Designing a nanobody against a RovC-like DNA binding domain protein

The target is the T6SS transcription factor RovC-like DNA binding domain-containing protein from Sphingomonadaceae.

Target sequence: MMSGKHFEDRAPDPPQLTVYDEEHLADYLRLLDADDDGTDWRDIAVRIFGIDPAAEPERAQEMHASHLARARWMTEVGYAWLLGPLATKQR

Starting nanobody, numbered sequentially along the chain: QVQLQESGGGLVQPGGSLRLSCAASGSITGYGIHGWYRQPPGKQREWVATIMPGDFTVYADSVKGRFAISRDNAKNTVYLQMNDLKPEDTAVYYCNARLGGDRSWGQGTQVTVSS

This is the structural model for those sequences.
């Protein structure tokens, strides 16, 4: 269940898929869906990250911006890693 | 842009099964992220299931154990096998695909579960 999941304040940024990414595969897709649907980032912060943007505005902005950037990288590069070295571990 | 067409919807009794298909233009199902969503009558569209490259799958809690998402890359088609159907599963079911940064939606197929 996504409720109670641990999110770092800043998403990872290396050029390869990380364990953190593997734990958040679905979260990135929900973030992309919300962004594509025009959802206000403050509502996204509450719903996905469980953080109050009024109480912690800088932390909420960083969590949202960094994870959205990572989610976009995931659609261009990261999800394709699931076909490569990690594909045999899923069978 | 990828074109998607759903099929396989219909009327079914509670406890029954249906298999939805989502045919995609071009050979993309092995590389894309494919999802099923549904819009119940009078409600917002909700996520149901996703299949990712490498056959990683995730499901909404309400359908776990009853629904299975799969794909056949030779047919360029994604499936949703729906078992033990309940009246609350009644909805228009949509598939989508993400390839790169682009999200594409199908037109939807009606599933009605009626006692």
């Amino acid at each position: 269940m996504m409720s109670g999941k641990h999110f770092e304040d800043r998403a990872p940024d290396p050029p390869q898929l990380t364990v953190y990414d593997e734990e958040h595969l679905a979260d990135y897709l929900r973030l992309l869906d919300a962004d594509d649907d025009g959802t206000d980032w403050r509502d996204i912060a509450v719903r996905i990250f469980g953080i109050d943007p009024a109480a912690e505005p800088e932390r909420a902005q960083e969590m949202h911006a960094s994870h959205l950037a990572r989610a976009r990288w995931m659609t261009e590069v990261g999800y394709a890693w699931l076909l490569g070295p990690l594909a045999t571990k899923q069978r | 842009q990828v074109q998607l067409q759903e099929s396989g919807g219909g009327l079914v009794q509670p406890g029954g099964s249906l298999r939805l298909s989502c045919a995609a233009s071009g050979s993309i199902t092995g590389y894309g992220i494919h999802g099923w969503y549904r819009q119940p009558p009078g409600k917002q569209r909700e996520w149901v299931a996703t299949i990712m490259p490498g056959d990683f799958t995730v499901y909404a809690d309400s359908v776990k154990g009853r629904f299975a998402i799969s794909r056949d890359n030779a047919k360029n088609t994604v499936y949703l096998q729906m078992n033990d159907l309940k009246p609350e599963d009644t909805a228009v079911y949509y598939c989508n695909a993400r390839l790169g940064g682009d999200r594409s939606w199908g037109q939807g197929t009606q599933v009605t579960v009626s006692s």

All structures and outcomes here are computed predictions, and none has been confirmed by experiment.

Do G to H at position 54 and F to T at position 56 undermine the starting design's predicted binding? Yes, severely, so neither is kept. In the binder's CDR2, H54 packs against the target's L82 and L83 and hydrogen bonds to the L82 backbone. But F56 rested against the target's L25, L82 and Q90, whereas the small, polar T56 only grazes L25. The binder's Y31 also loses the target's L83. The lost hydrophobic packing may outweigh what histidine adds.

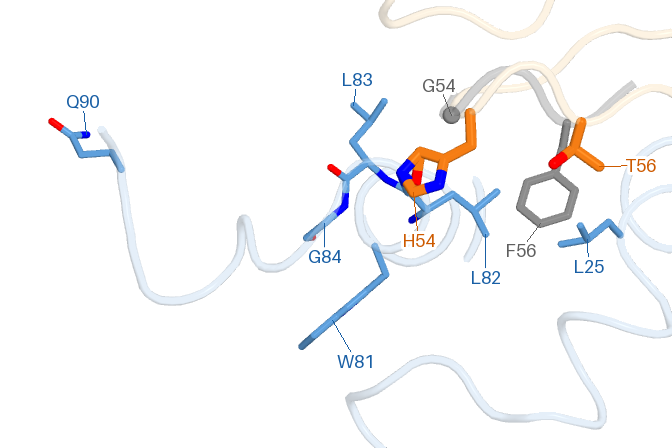
G to H at position 54 and F to T at position 56 are shown near the target's L25, L82, L83 and Q90, with old side chains gray, new ones orange and target residues blue. Each close-up shows one of several predicted models, with close polar atoms joined by dashes; some don't hold up in repeat predictions, and the text doesn't count them.

Does the model favor Y to W at position 31, I to L at 33, T to L at 50 and P to L at 53? It strongly disfavors them, and finds no reliable pose. The original residues cover a largely hydrophobic patch on the target: Y31 meets L83, I33 meets L29 and Y79, T50 meets L29, and P53 meets Y79 and L83. All the replacements are hydrophobic, so shape may be the problem. We keep the starting design.

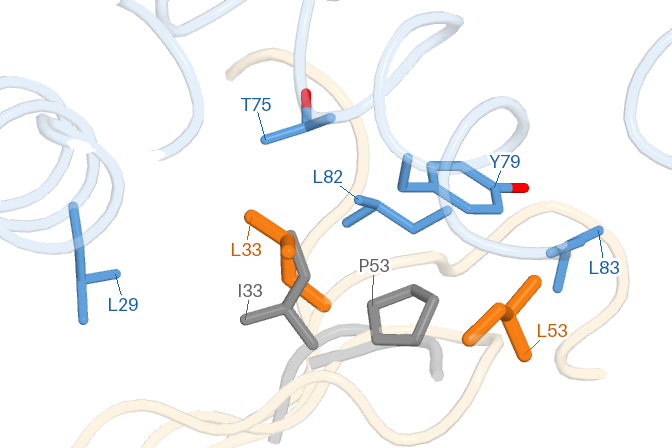
P to L at position 53 and I to L at position 33 are shown with the target's L29, Y79 and L83.

Is predicted binding enhanced by F to Y at position 56, R to A at 98 and G to A at 101? No, it is greatly diminished, with no dependable pose, and we drop all three. In CDR3, R98 forms salt bridges with the target's D33 and D36 and packs against its L32, while the G101 backbone hydrogen bonds to the target's E76. Alanine has neither arginine's charge nor its reach, making position 98 a plausible culprit.

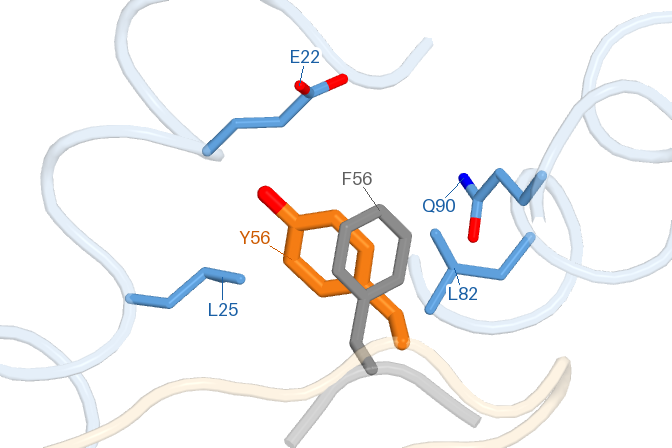
F to Y at position 56 is shown with the target's L25, L82 and Q90.

Could G to S at position 30, T to V at 50, R to Y at 98 and G to Y at 100 boost binding? No, they are predicted to reduce it, and the starting design stays. Y98 packs against the target's L32 and T75 but gives up the salt bridges. Y100 loses glycine's backbone hydrogen bond to T75 and only brushes that area. V50 still meets the target's L29, and S30 makes no lasting contact. The binder shifts, bringing its W47 onto the target's A26 and L29 while losing packing elsewhere. Apparently the new contacts cannot repay the lost polar ones.

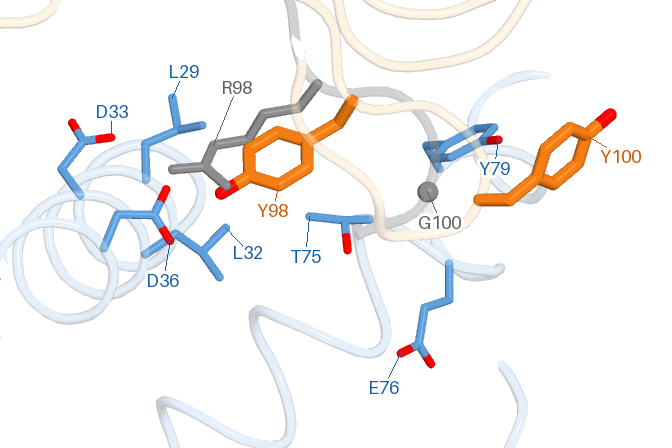
R to Y at position 98 and G to Y at position 100 are shown with the target's L32, D33, D36 and T75.

Are P to L at position 53 and F to V at position 56 expected to raise or lower affinity? They are expected to lower it sharply, leaving no trustworthy pose, and are discarded. Proline restrains the CDR2 backbone while touching the target's Y79 and L83. Leucine may loosen that loop, and valine may be too short to reach the target's L25 and L82 as F56 does.

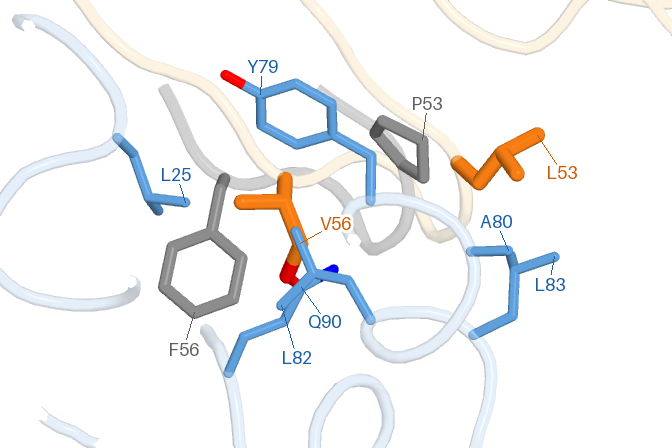
P to L at position 53 and F to V at position 56 are shown with the target's L25, Y79, L82 and L83.

Do Y to R at position 31 and R to P at position 103 undermine the predicted interface? Yes, badly enough that the model cannot place the binder with confidence, and neither is kept. R103 forms salt bridges with the target's D33, D36 and D37. Proline cannot pair with this acidic cluster and may also distort the end of CDR3. Position 31 meanwhile loses the aromatic ring that lay against the target's L83.

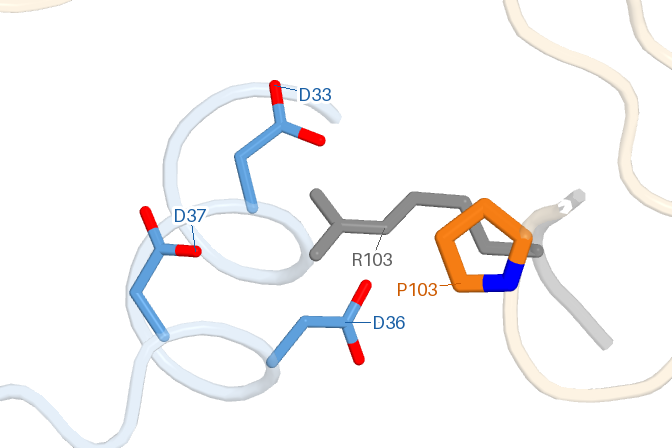
R to P at position 103 is shown with the target's D33, D36 and D37.

Do the predictions favor D to M at position 55, F to Y at 56 and R to V at 98? They weigh heavily against them and give no settled pose, so the starting design stands. D55 makes only glancing contact with the target's R91, so there seems little to lose there. The likelier costs are valine's inability to pair with the target's D33 and D36, or tyrosine's hydroxyl near its L25 and L82.

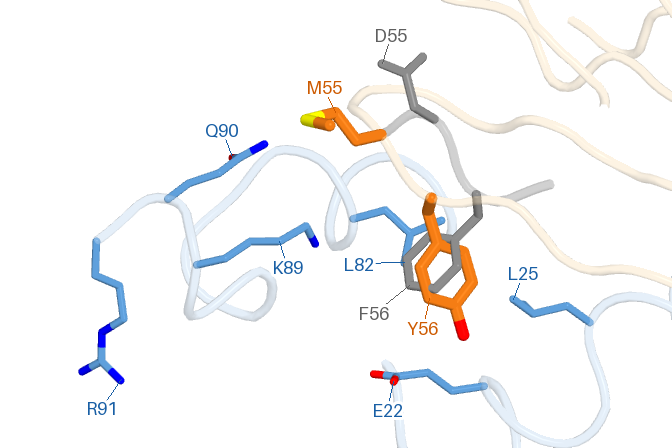
F to Y at position 56 and D to M at position 55 are shown with the target's L25, L82 and R91.

Is modelled binding enhanced by Y to D at position 31, F to P at 56, and R to K at both 98 and 103? No, it falls a long way, no convincing pose emerges, and all four are dropped. Lysine keeps the positive charge but lacks arginine's broad guanidinium group, which can engage several of the target's aspartates at once. Positions 31 and 56 also lose their aromatic packing, so we cannot blame lysine alone.

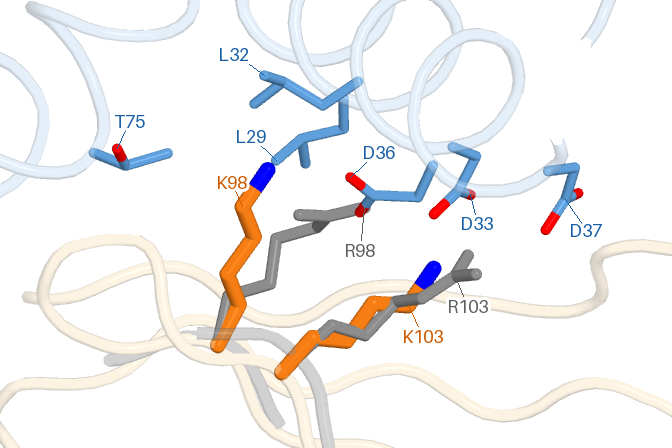
R to K at positions 98 and 103 is shown with the target's D33, D36 and D37, with the variant laid onto the earlier design's pose.

Could F to N at position 56, R to K at 98 and G to V at 100 boost binding? No, a large loss is predicted, with no reliable pose, and we keep none of them. Asparagine puts a polar amide where phenylalanine met the target's leucines, and lysine again alters the partner of its D33 and D36. Valine may also prevent the backbone shape that lets G100 hydrogen bond to the target's T75.

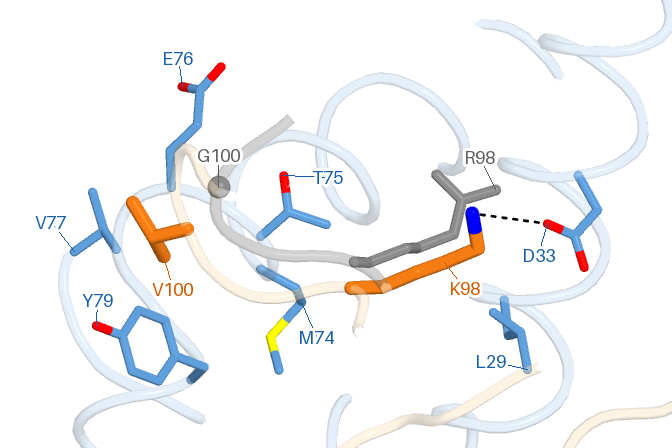
R to K at position 98 and G to V at position 100 are shown with the target's D33, T75 and E76.

Are P to V at position 53 and G to D at position 100 expected to strengthen or weaken binding? They are expected to weaken it greatly, leaving the pose uncertain, and are set aside. Both replace residues with unusual backbone preferences. Valine may not seat against the target's Y79 and L83 as proline does, and aspartate brings a negative charge near the target's E76.

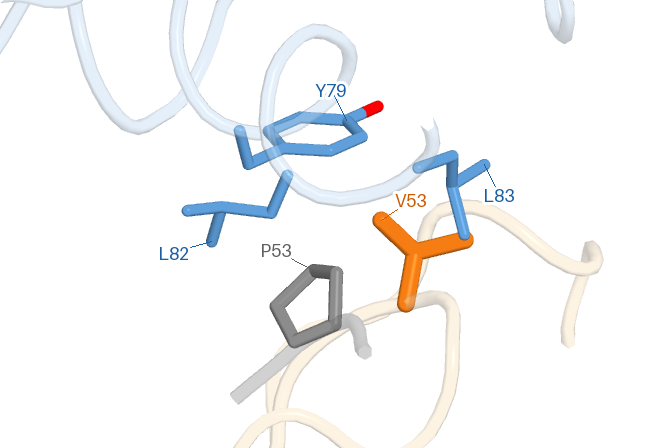
P to V at position 53 is shown with the target's Y79, L82 and L83.

Do G to N at position 54, R to K at 98 and R to Y at 103 undermine predicted binding? Yes, drastically, and the model offers no firm pose. The binder loses both arginines that face the target's D33, D36 and D37, and only lysine supplies a charge in return. Asparagine might also crowd the target's L82 and L83, which G54 just skims. The starting sequence remains the best design so far.

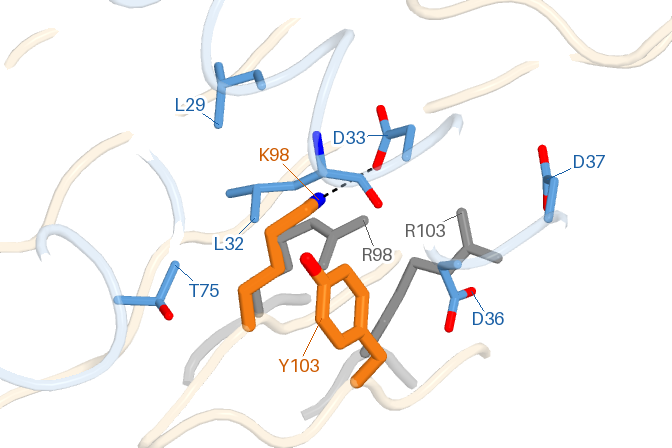
R to Y at position 103 and R to K at position 98 are shown with the target's D33, D36 and D37.

Does the model favor G to R at position 30 and M to F at position 52? It does, and this becomes the best design so far. F52 retains methionine's packing against the target's L25 and Y79, though not its L29. The binder's I33 also leaves L29, while its R98 picks that residue up. R30, like glycine, only brushes the target's L83. A rigid aromatic ring may fit better between L25 and Y79, but the contacts do not clearly explain the gain or assign it to either replacement.

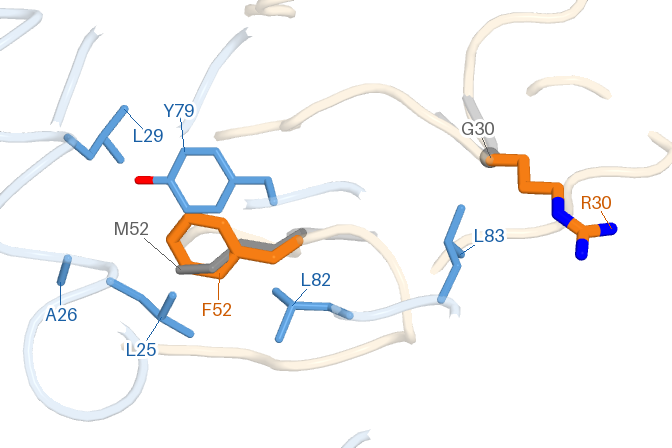
M to F at position 52 and G to R at position 30 are shown with the target's L25, L29, Y79 and L83.

Is predicted binding enhanced by P to F at position 53, F to Y at 56, R to D at 98 and G to L at 101? No, it is far below the best design so far, with no credible pose, and all four are dropped. Aspartate reverses the charge facing the target's D33 and D36, probably turning attraction into repulsion. Phenylalanine also puts a bulky ring where the compact proline meets the target's Y79 and L83.

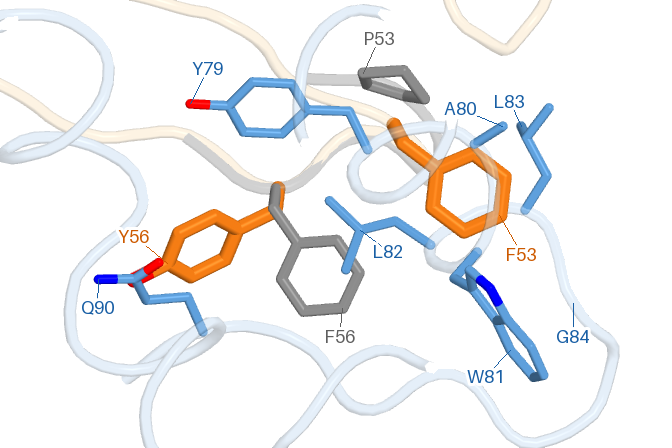
P to F at position 53 and F to Y at position 56 are shown with the target's Y79, L82 and L83, with the variant laid onto the earlier design's pose.

Could I to L at position 33, P to R at 53, F to I at 56 and D to G at 102 boost binding? No, a steep decline is predicted, and none is kept. R53 hydrogen bonds to the target's Y79 and packs against it, but loses L83. The binder shifts, with its L33 meeting the target's L29 and T75 instead of Y79, and its Y31 and V58 losing the target's L83 and A26. I56 keeps the target's L82 but not K89, and position 102 still makes no stable contact. Losing proline may be what unsettles the fit.

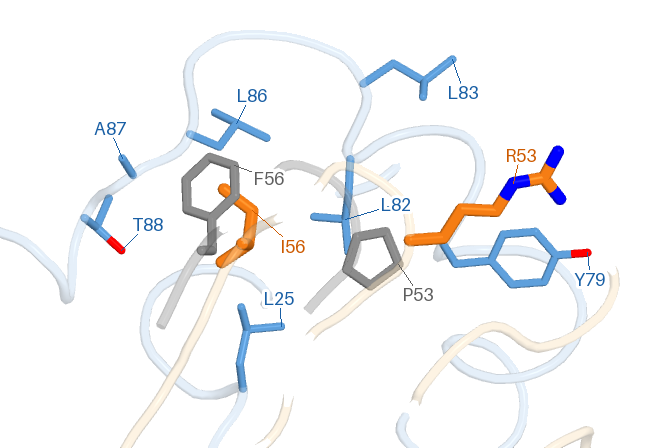
F to I at position 56 and P to R at position 53 are shown with the target's Y79, L82 and L83.

Are T to S at position 29, Y to I at 31, F to I at 56 and G to L at 101 expected to raise or lower affinity? They are expected to raise it, and all four join the best design so far. Where G101 only grazed the target's T75, L101 packs against its R72, T75 and E76. I31 meets the target's A80 instead of L83, I56 holds L82, and S29 stays out of contact. The binder's W47 gains the target's A26, though its R45 loses a salt bridge to the target's D37. The added CDR3 packing is a plausible source of the gain. Both I56 and L101 appeared in poorer designs, so their company evidently matters.

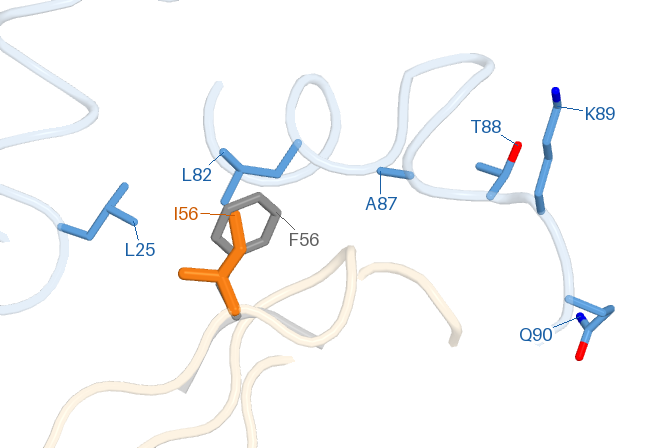
F to I at position 56 is shown with the target's L25, L82 and K89.

Do F to M at position 52, G to S at 54 and L to F at 101 undermine the best design so far? Yes, predicted binding drops sharply and the pose becomes unreliable, so we keep none. Methionine removes the ring against the target's L25 and Y79, although the starting design held a pose with it. Serine may crowd the target's L82 and L83, and phenylalanine may be too bulky for leucine's place by the target's R72 and T75.

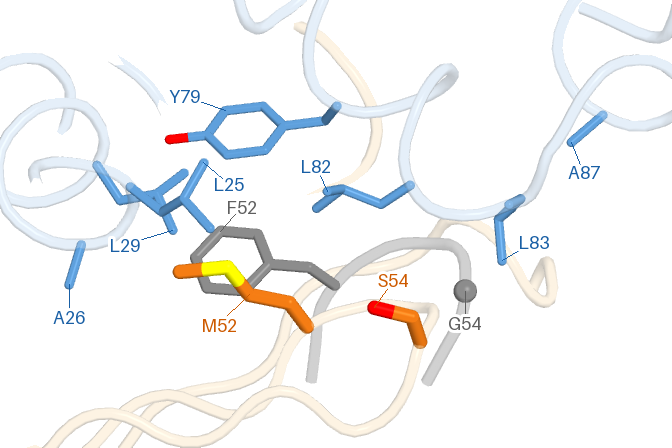
F to M at position 52 and G to S at position 54 are shown with the target's L25, Y79, L82 and L83.

Do the predictions favor G to S at position 32, I to L at 33 and D to R at 102? They do, and all three are carried forward. L33 packs against the target's Y79 as isoleucine did, while positions 32 and 102 make no lasting contact before or after. The binder's I31 gains Y79, its W47 moves from the target's A26 to L29, and its G100 loses the hydrogen bond to T75. These changes do not readily explain the gain. Swapping a negative charge for a positive one might suit the acidic target surface nearby.

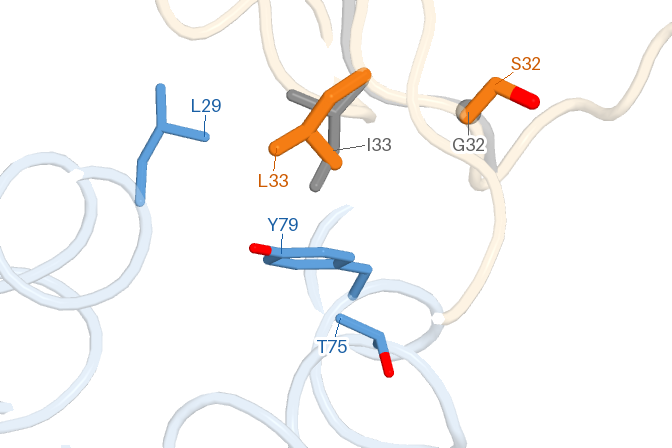
I to L at position 33 and G to S at position 32 are shown with the target's L29, T75 and Y79.

This last design is the best overall, with a confidently modelled interface and much better predicted binding than the start. It carries S29, R30, I31, S32, L33, F52, I56, L101 and R102.

Final sequence: QVQLQESGGGLVQPGGSLRLSCAASGSISRISLHGWYRQPPGKQREWVATIFPGDITVYADSVKGRFAISRDNAKNTVYLQMNDLKPEDTAVYYCNARLGLRRSWGQGTQVTVSS

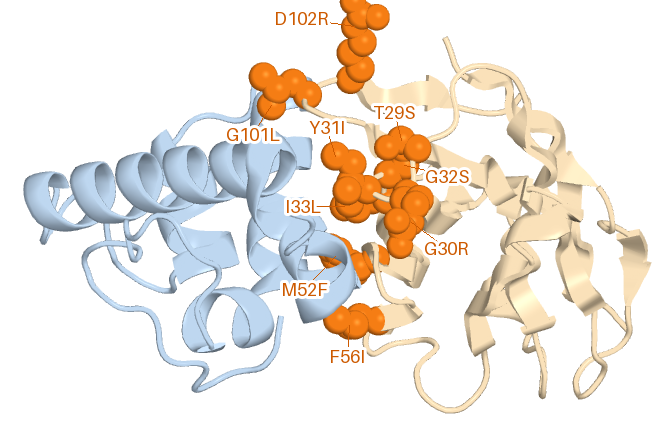
The whole final complex is shown with the target pale blue, the binder pale orange and the side chains that differ from the start as orange spheres.

Against this target, the predictions favor a binder that pairs with an acidic cluster and covers the hydrophobic surface beside it. The target's D33, D36 and D37 are met by the binder's R98 and R103, with a hydrogen bond from its Y37 to D33. Every design that replaces either arginine fares worse, even with lysine, though always alongside other replacements.

On the hydrophobic side, the predictions favor aliphatic I31 and L33, aromatic F52 and compact P53 around the target's Y79. The binder's I56 covers the target's L25 and L82, its W47 and T50 cover L29, and its V58 meets A26. At the edges, the binder's R30 rests on the target's L83 and its L101 on R72.

The predictions argue against removing either arginine at 98 and 103, replacing P53, adding side chains to G54 or G100, or putting a small or polar residue at position 56. Since no replacement is tested alone, these preferences are inferences from combinations.